The target is a sensory box histidine kinase/response regulator from Legionella, possibly a single domain of it.

Target sequence: MTAKLRILIVEDNAIAAKVLRNHCLKAGFAVDHATGAKAALKFLLQKHYRLILMDLGLADGDGRTLTQWIRGEKNLNQSTAIIVISAHMDETLKHACLAAGANEVLVKPVSRIILDKLLRDSQ

Starting nanobody, numbered sequentially along the chain: QVQLQESGGGLVQAGGSLKLSCTASGLVSSIKQMGWFRQIARKKREFVASIIVVFDYPNYLDSVKGRFIISRDDAKNTLYLQMNSLKPEDTAVYYCAAALRNGDIAKTSGYAYWGQGTQVTVSS

The two are predicted to dock like this:
């Protein structure tokens, strides 16, 4: 039996996090959930992830700033795919997220079709 | 482009406390991470504690966790290490370190700028 690939969900809203977690679990991934930037840092310093689902609005920080940190030299998740998911997005914010190192930016609510494709592509 | 100066070292009895300071100058607004490392004679510098500046997120060597507290005063550009419940094994030269780039917060390779060090001696 092959070990499951692991996804980190960074989301402070419990309902949104549960929806994302359920989709990831159904797609065959192991899942860790961080409710904020500091909780995410604890995971990121210790585990490698296949994919990070990153909310921008975190109570104790900014998901874009956390993305920028993750891309730091020799960080464990320097090359991990990061998908930003935000309640609000315009072209300026999208470009800033991509410049910080995000691979893609999605607007909430994320459709099931888009999320399922993302998870299949992460297999 | 960053200069670091440690102070606050000295001799203390086991169980005692010391507070180390590290004042930064130069490109201080560009500092991304800071840390404390220590060197026991004839050994490599050992990670003690670090802080990711933008998140004010501390990280500690397991053996000092709960006894040492890293903190910053942004107005003074000063990094602190409050060392409590000191043990003879904490005896070392303590170095302040800083980096202008993210990464490697627990490794010497993550830091480009270093202070001259301050001696901490814990007597039994």
């Amino acid at each position: 039996m092959t070990a499951k690939l692991r996804i980190l969900i960074v989301e402070d809203n419990a309902i949104a996090a549960k929806v994302l977690r359920n989709h990831c679990l159904k797609a065959g991934f192991a899942v860790d959930h961080a409710t904020g930037a500091k909780a995410a840092l604890k995971f990121l310093l210790q585990k490698h992830y296949r994919l990070i689902l990153m909310d921008l609005g975190l109570a104790d920080g900014d998901g874009r700033t956390l993305t920028q940190w993750i891309r730091g030299e020799k960080n464990l998740n320097q090359s991990t795919a990061i998908i930003v998911i935000s309640a609000h997005m315009d072209e300026t914010l999208k470009h800033a997220c991509l410049a910080a190192g995000a691979n893609e930016v999605l607007v909430k609510p994320v459709s099931r079709i888009i999320l399922d494709k993302l998870l299949r592509d992460s297999q | 482009q960053v200069q670091l100066q440690e102070s606050g070292g000295g001799l203390v009895q086991a169980g005692g406390s010391l507070k180390l300071s590290c004042t930064a100058s130069g490109l201080v607004s560009s500092i991304k991470q800071m840390g404390w490392f220590r060197q026991i004679a004839r050994k490599k510098r050992e990670f003690v504690a670090s802080i990711i500046v933008v998140f004010d997120y501390p990280n500690y060597l397991d053996s000092v966790k709960g006894r040492f507290i890293i903190s910053r005063d942004d107005a003074k550009n000063t990094l602190y290490l409050q060392m409590n419940s000191l043990k003879p094994e904490d005896t070392a030269v303590y170095y302040c370190a800083a980096a202008l780039r993210n990464g490697d917060i627990a490794k010497t390779s993550g830091y480009a700028y270093w202070g001259q060090g301050t001696q901490v001696t814990v007597s039994s």

Every structure here is modeled, and every verdict on binding is a prediction drawn from the modeled interface, not a measurement.

## Candidate 1: D104N/S109E

The double substitution D104N/S109E, in the binder's CDR3, is computed to be strongly unfavorable against the starting design, which remains the baseline. Binder D104 only grazes target loop residues E73, K74 and N75, whereas N104 forms a main-chain hydrogen bond with E73. Binder S109 lightly touches target K74, and E109 has no lasting partner. These small changes in contact do not explain so large a loss.

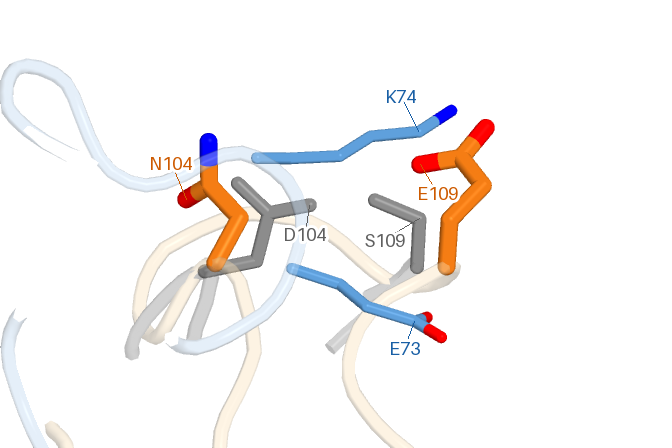
D104N/S109E near target E73 and K74, with old side chains gray, new ones orange and target residues blue. Dashes in these pictures mark polar contacts in a single prediction; a bond that most other predictions lack is treated as absent in the text.

## Candidate 2: D104N/A106L

With D104N/A106L, the nanobody is far less likely to bind, by the model. In the baseline, binder D104 skims the target loop and binder A106 makes no stable contact. The candidate cannot be placed reliably on the target, so there are no new contacts to interpret and neither substitution can be singled out.

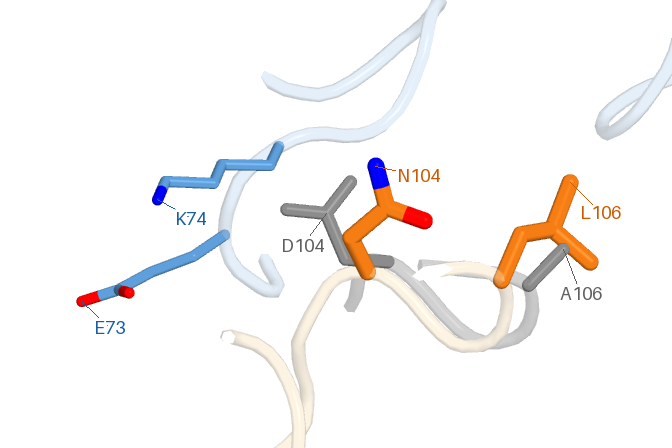
D104N/A106L beside target E73 and K74.

## Candidate 3: N102V/I105Q

N102V/I105Q, also in CDR3, underperforms severely in silico. In the baseline, binder N102 rests against target W69 and shares a backbone hydrogen bond with target E73, while binder I105 meets target L45. The candidate has no dependable bound arrangement. A branched valine may disturb the backbone pairing, and a polar glutamine is probably a poorer partner for leucine.

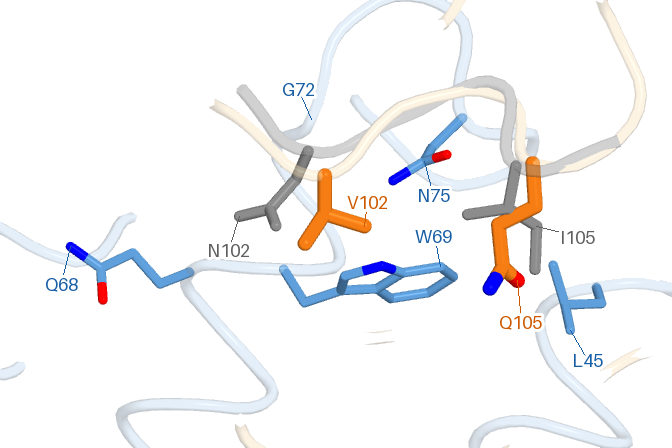
N102V/I105Q laid onto the baseline pose, with target L45, Q68, W69, G72 and N75.

## Candidate 4: V54D/S109V

V54D/S109V outperforms the baseline in silico. In the binder's CDR2, D54 lies against the helical target residue T65, just as valine does. In CDR3, V109 gives up the faint contact that serine makes with target K74. A short carboxylate may suit the neighborhood of a threonine hydroxyl, but no such hydrogen bond appears, and the contacts leave the gain unexplained. Both substitutions enter the baseline.

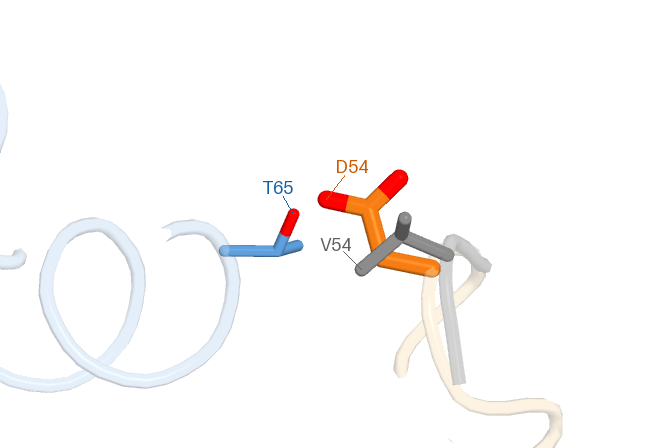
V54D next to target T65.

## Candidate 5: I52G/Y57G

The CDR2 pair I52G/Y57G is computed to be highly unfavorable. In the baseline, binder I52 sits against target L41 and W69, and the ring of binder Y57 lies along target K38, L41, K42 and L45, on one face of a helix. With the glycines, no convincing complex emerges. Removing both side chains probably uncovers this largely nonpolar surface and may also loosen the binder loop.

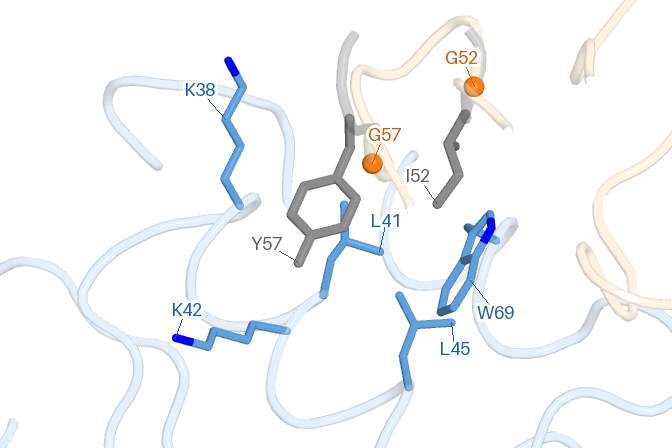
I52G/Y57G superimposed on the baseline pose, with target K38, L41, K42, L45 and W69.

## Candidate 6: D54Q/F55W/Y57D/I105W

By the model, D54Q/F55W/Y57D/I105W is much less likely to bind. In the baseline, binder F55 nestles among target A37, L41, T65 and L66. Binder D54 touches target T65, and binder Y57 and I105 both reach target L45. The candidate's placement is uncertain. The tryptophans may be too bulky, and aspartate cannot replace an aromatic surface even near lysines, but the four effects cannot be separated.

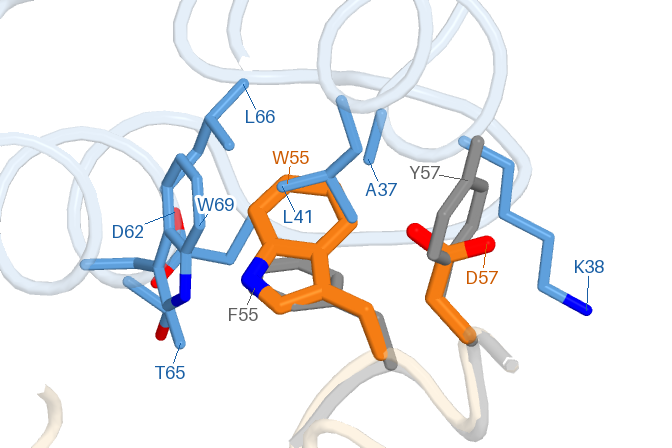
F55W/Y57D laid onto the baseline pose, with target A37, K38, L41, D62, T65, L66 and W69.

## Candidate 7: N59F/N102T

In silico, N59F/N102T underperforms by a wide margin. Binder N59, in CDR2, only brushes target L45 in the baseline, while binder N102 engages target W69 and E73. No trustworthy pose remains after the change. Threonine branches close to the backbone, like the valine of candidate 3, which suggests that position 102 tolerates this shape poorly. In both cases, however, the accompanying substitution could be responsible.

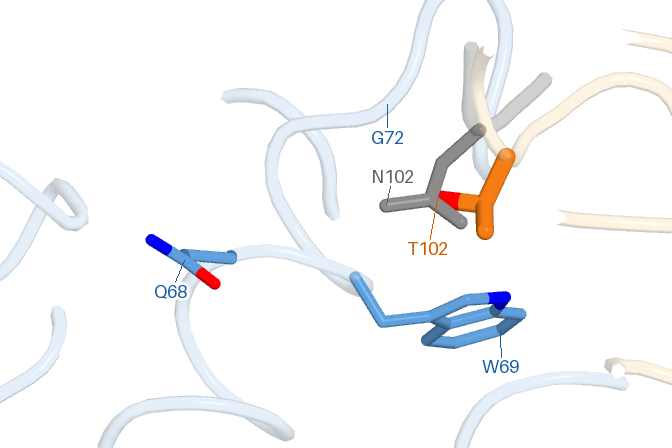
N102T overlaid on the baseline pose, with target Q68, W69 and G72.

## Candidate 8: Y57F/V109E

Y57F/V109E is computed to be about neutral, and the baseline stays as it is. Binder F57 covers the same target residues as tyrosine, namely K38, L41, K42 and L45. The ring therefore seems to do the work, lying on leucines and presumably on the hydrocarbon stems of the lysines, with little need for a hydroxyl. At binder position 109, neither valine nor glutamate holds a contact.

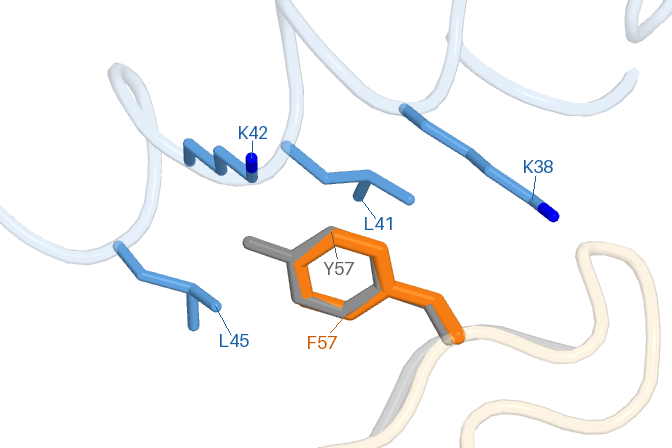
Y57F against target K38, L41, K42 and L45.

## Candidate 9: Y57F/A99N/L100T/D104N

A nanobody carrying Y57F/A99N/L100T/D104N is more likely to bind, by the model, and becomes the baseline. Binder F57 keeps tyrosine's contacts, and CDR3 positions 99 and 100 have no stable target partner before or after.

The visible change centers on binder position 104. In the outgoing baseline, aspartate already shares a backbone hydrogen bond with target E73. Asparagine retains it, rests on target K74, hydrogen-bonds to that residue's backbone and uses its own backbone to bond with target N75. Binder V109 now meets K74 as well. A neutral amide can donate hydrogen bonds where a carboxylate cannot, which may suit this loop. Yet D104N is not isolated here, and its presence in candidates 1 and 2 shows that it does not ensure a gain.

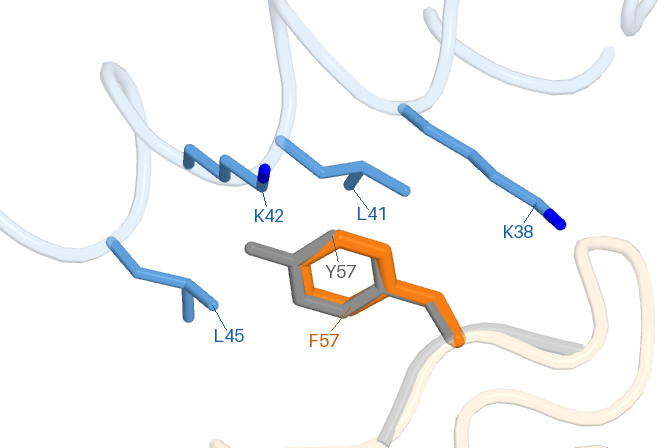
Y57F alongside target K38, L41, K42 and L45.

## Candidate 10: I31F/P58T

I31F/P58T performs on a par with the baseline in silico and is not carried forward. Neither binder position 31, in CDR1, nor position 58, in CDR2, keeps a contact with the target before or after. This probably explains why they tolerate such different side chains.

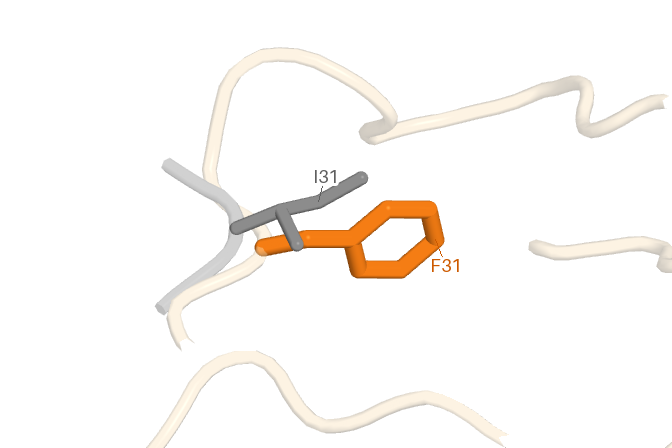
I31F, with no target residue close enough to be drawn.

## Candidate 11: D54E/R101K

D54E/R101K is computed to be very unfavorable. Binder E54 still lies against target T65, and CDR3 position 101 has no regular target contact as either arginine or lysine. Both charges are preserved, and the contacts do not account for the loss. The longer glutamate may fit less well, or arginine may help shape the binder loop.

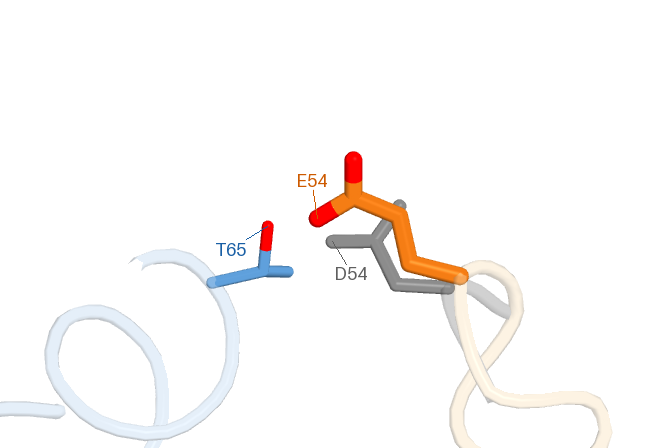
D54E beside target T65.

## Candidate 12: F55S/F57Y

With F55S/F57Y, the design is far less likely to bind, by the model, and has no well-defined pose. Binder F57Y restores a tyrosine that earlier baselines accommodate along the target helix, so suspicion falls mainly on F55S. A small, polar serine would leave unfilled the space that phenylalanine occupies among target A37, L41, T65 and L66.

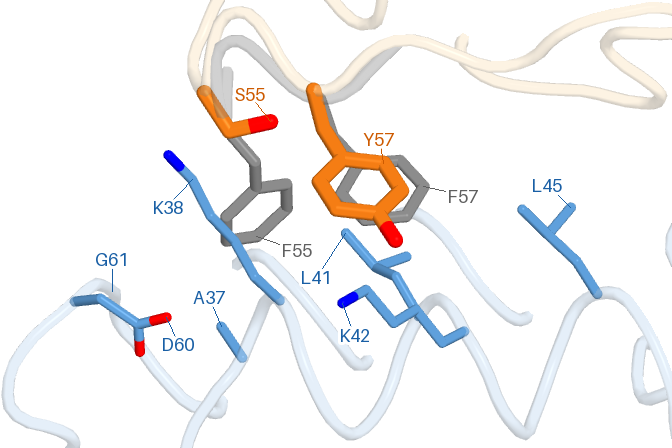
F55S/F57Y laid onto the baseline pose, with target A37, K38, L41, K42, L45, D60 and G61.

## Candidate 13: D56L/N59F

The CDR2 substitutions D56L/N59F underperform heavily in silico. Both binder positions are peripheral in the baseline, with D56 just reaching target K38 and N59 just reaching target L45. The candidate yields no credible complex. Leucine may forfeit a weak attraction to the lysine, or phenylalanine may crowd the edge of the interface, a reading that also fits candidate 7.

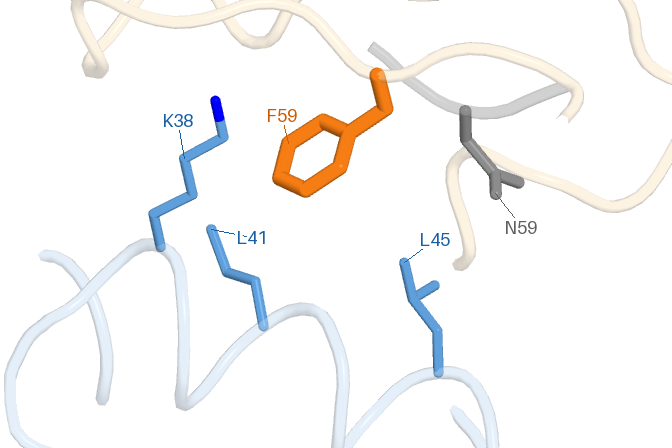
N59F near target K38, L41 and L45.

## Candidate 14: F57Y/V109I

F57Y/V109I is computed to be unfavorable. Binder Y57 spans target K38, L41, K42 and L45 as phenylalanine does, but binder I109 lacks valine's contact with target K74. That loss is a plausible cause, since the two rings appear interchangeable in candidate 8. A cost from the hydroxyl in this baseline cannot be excluded.

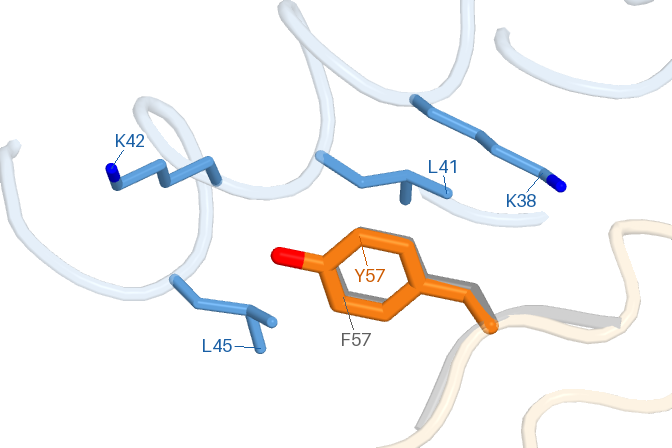
F57Y against target K38, L41, K42 and L45.

## Candidate 15: F55D/N59I

By the model, F55D/N59I leaves the nanobody much less likely to bind. It replaces the binder ring held among target A37, L41, T65 and L66, together with the asparagine on the fringe of target L45, and no reliable pose results. Burying a carboxylate in mostly nonpolar surroundings is costly because it must shed water. F55D is thus a likely cause, though N59I may contribute.

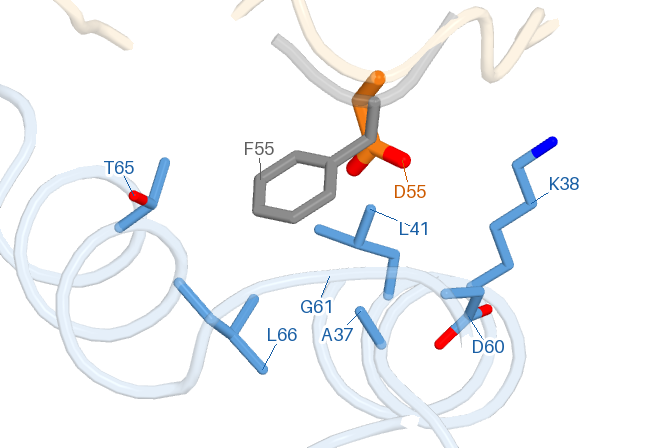
F55D superimposed on the baseline pose, with target A37, K38, L41, D60, G61, T65 and L66.

## Candidate 16: I52W/F55Q

I52W/F55Q greatly underperforms the baseline in silico. Binder I52 and F55 normally converge on target L41, with I52 also touching target W69, but the candidate finds no clear position on the target. Tryptophan may overfill one site while glutamine brings a polar amide into the other. Extra bulk at position 52 apparently does not replace the ring at 55.

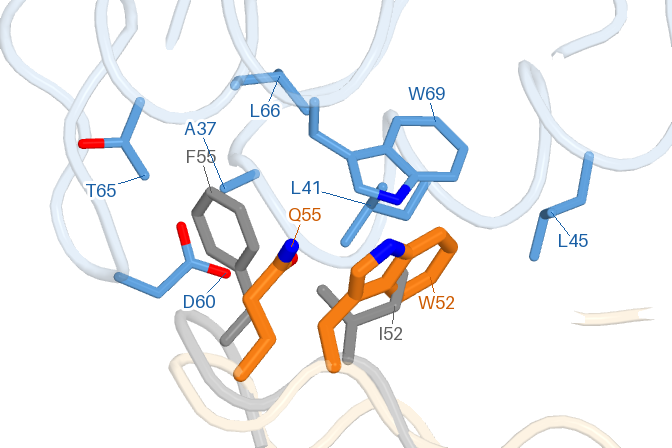
I52W/F55Q overlaid on the baseline pose, with target A37, L41, L45, D60, T65, L66 and W69.

## Candidate 17: F57M/N59M

The pair F57M/N59M is computed to be strongly unfavorable. In the baseline, binder F57 covers the target helix face from K38 to L45, and binder N59 lies at its margin. The candidate's bound geometry is unresolved. Methionine is nonpolar but flexible, so it may be a poor substitute for a flat, rigid ring. The loss of asparagine at 59 could equally matter.

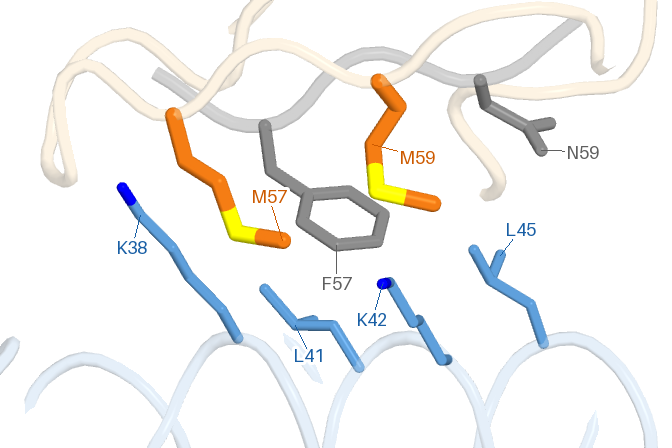
F57M/N59M near target K38, L41, K42 and L45.

## Candidate 18: P58T/A106L

P58T/A106L outperforms the baseline in silico, and both substitutions are kept. Binder L106 reaches target L45, where alanine makes no lasting contact, and binder F55 gains a contact with target G61. Binder position 58 still has no stable partner.

Because P58T also appears in the neutral candidate 10, the added nonpolar contact from leucine is the likelier source of the gain. A106L is also part of the large loss in candidate 2, however, so any benefit seems to depend on the surrounding sequence.

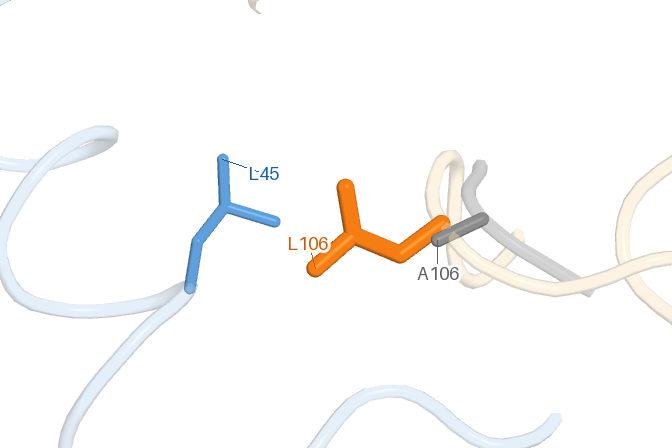
A106L next to target L45.

## The final design

Candidate 18 is the best design overall and, by the model, is far more likely to bind than the starting nanobody. It carries V54D/Y57F/P58T/A99N/L100T/D104N/A106L/S109V, and its interface is predicted with confidence.

Final sequence: QVQLQESGGGLVQAGGSLKLSCTASGLVSSIKQMGWFRQIARKKREFVASIIVDFDFTNYLDSVKGRFIISRDDAKNTLYLQMNSLKPEDTAVYYCAANTRNGNILKTVGYAYWGQGTQVTVSS

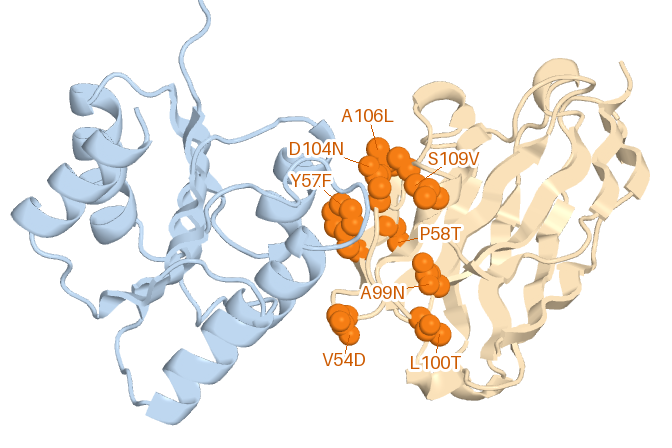
The whole final complex, with the target pale blue, the binder pale orange and side chains that differ from the start as orange spheres.

## What the target wants from a binder

The predictions favor a binder that covers the target's helical surface with well-fitted nonpolar side chains. In CDR2, this means isoleucine at 52 against target L41 and W69, phenylalanine at 55 among target A37, L41, G61, T65 and L66, and phenylalanine or tyrosine at 57 along target K38, L41, K42 and L45. A short aspartate at binder position 54 suits target T65. Binder N59, I105 and, in the final sequence context, L106 gather around target L45.

At the target loop, the predictions favor small amides and hydrogen bonds to the main chain. Binder N102 rests on target W69 and bonds to the backbones of target Q68 and E73. Binder N104 engages target E73, K74 and N75, with binder V109 also against K74.

The predictions disfavor designs that strip the side chains from binder positions 52 and 57, put a polar or charged residue at 55, give up the ring at 57, place a larger nonpolar residue at 59 or branch the side chain near the backbone at 102. Even the conservative D54E/R101K is computed to be costly, whereas positions 31 and 58 appear tolerant. Since every candidate combines substitutions, each preference for a single position remains an inference.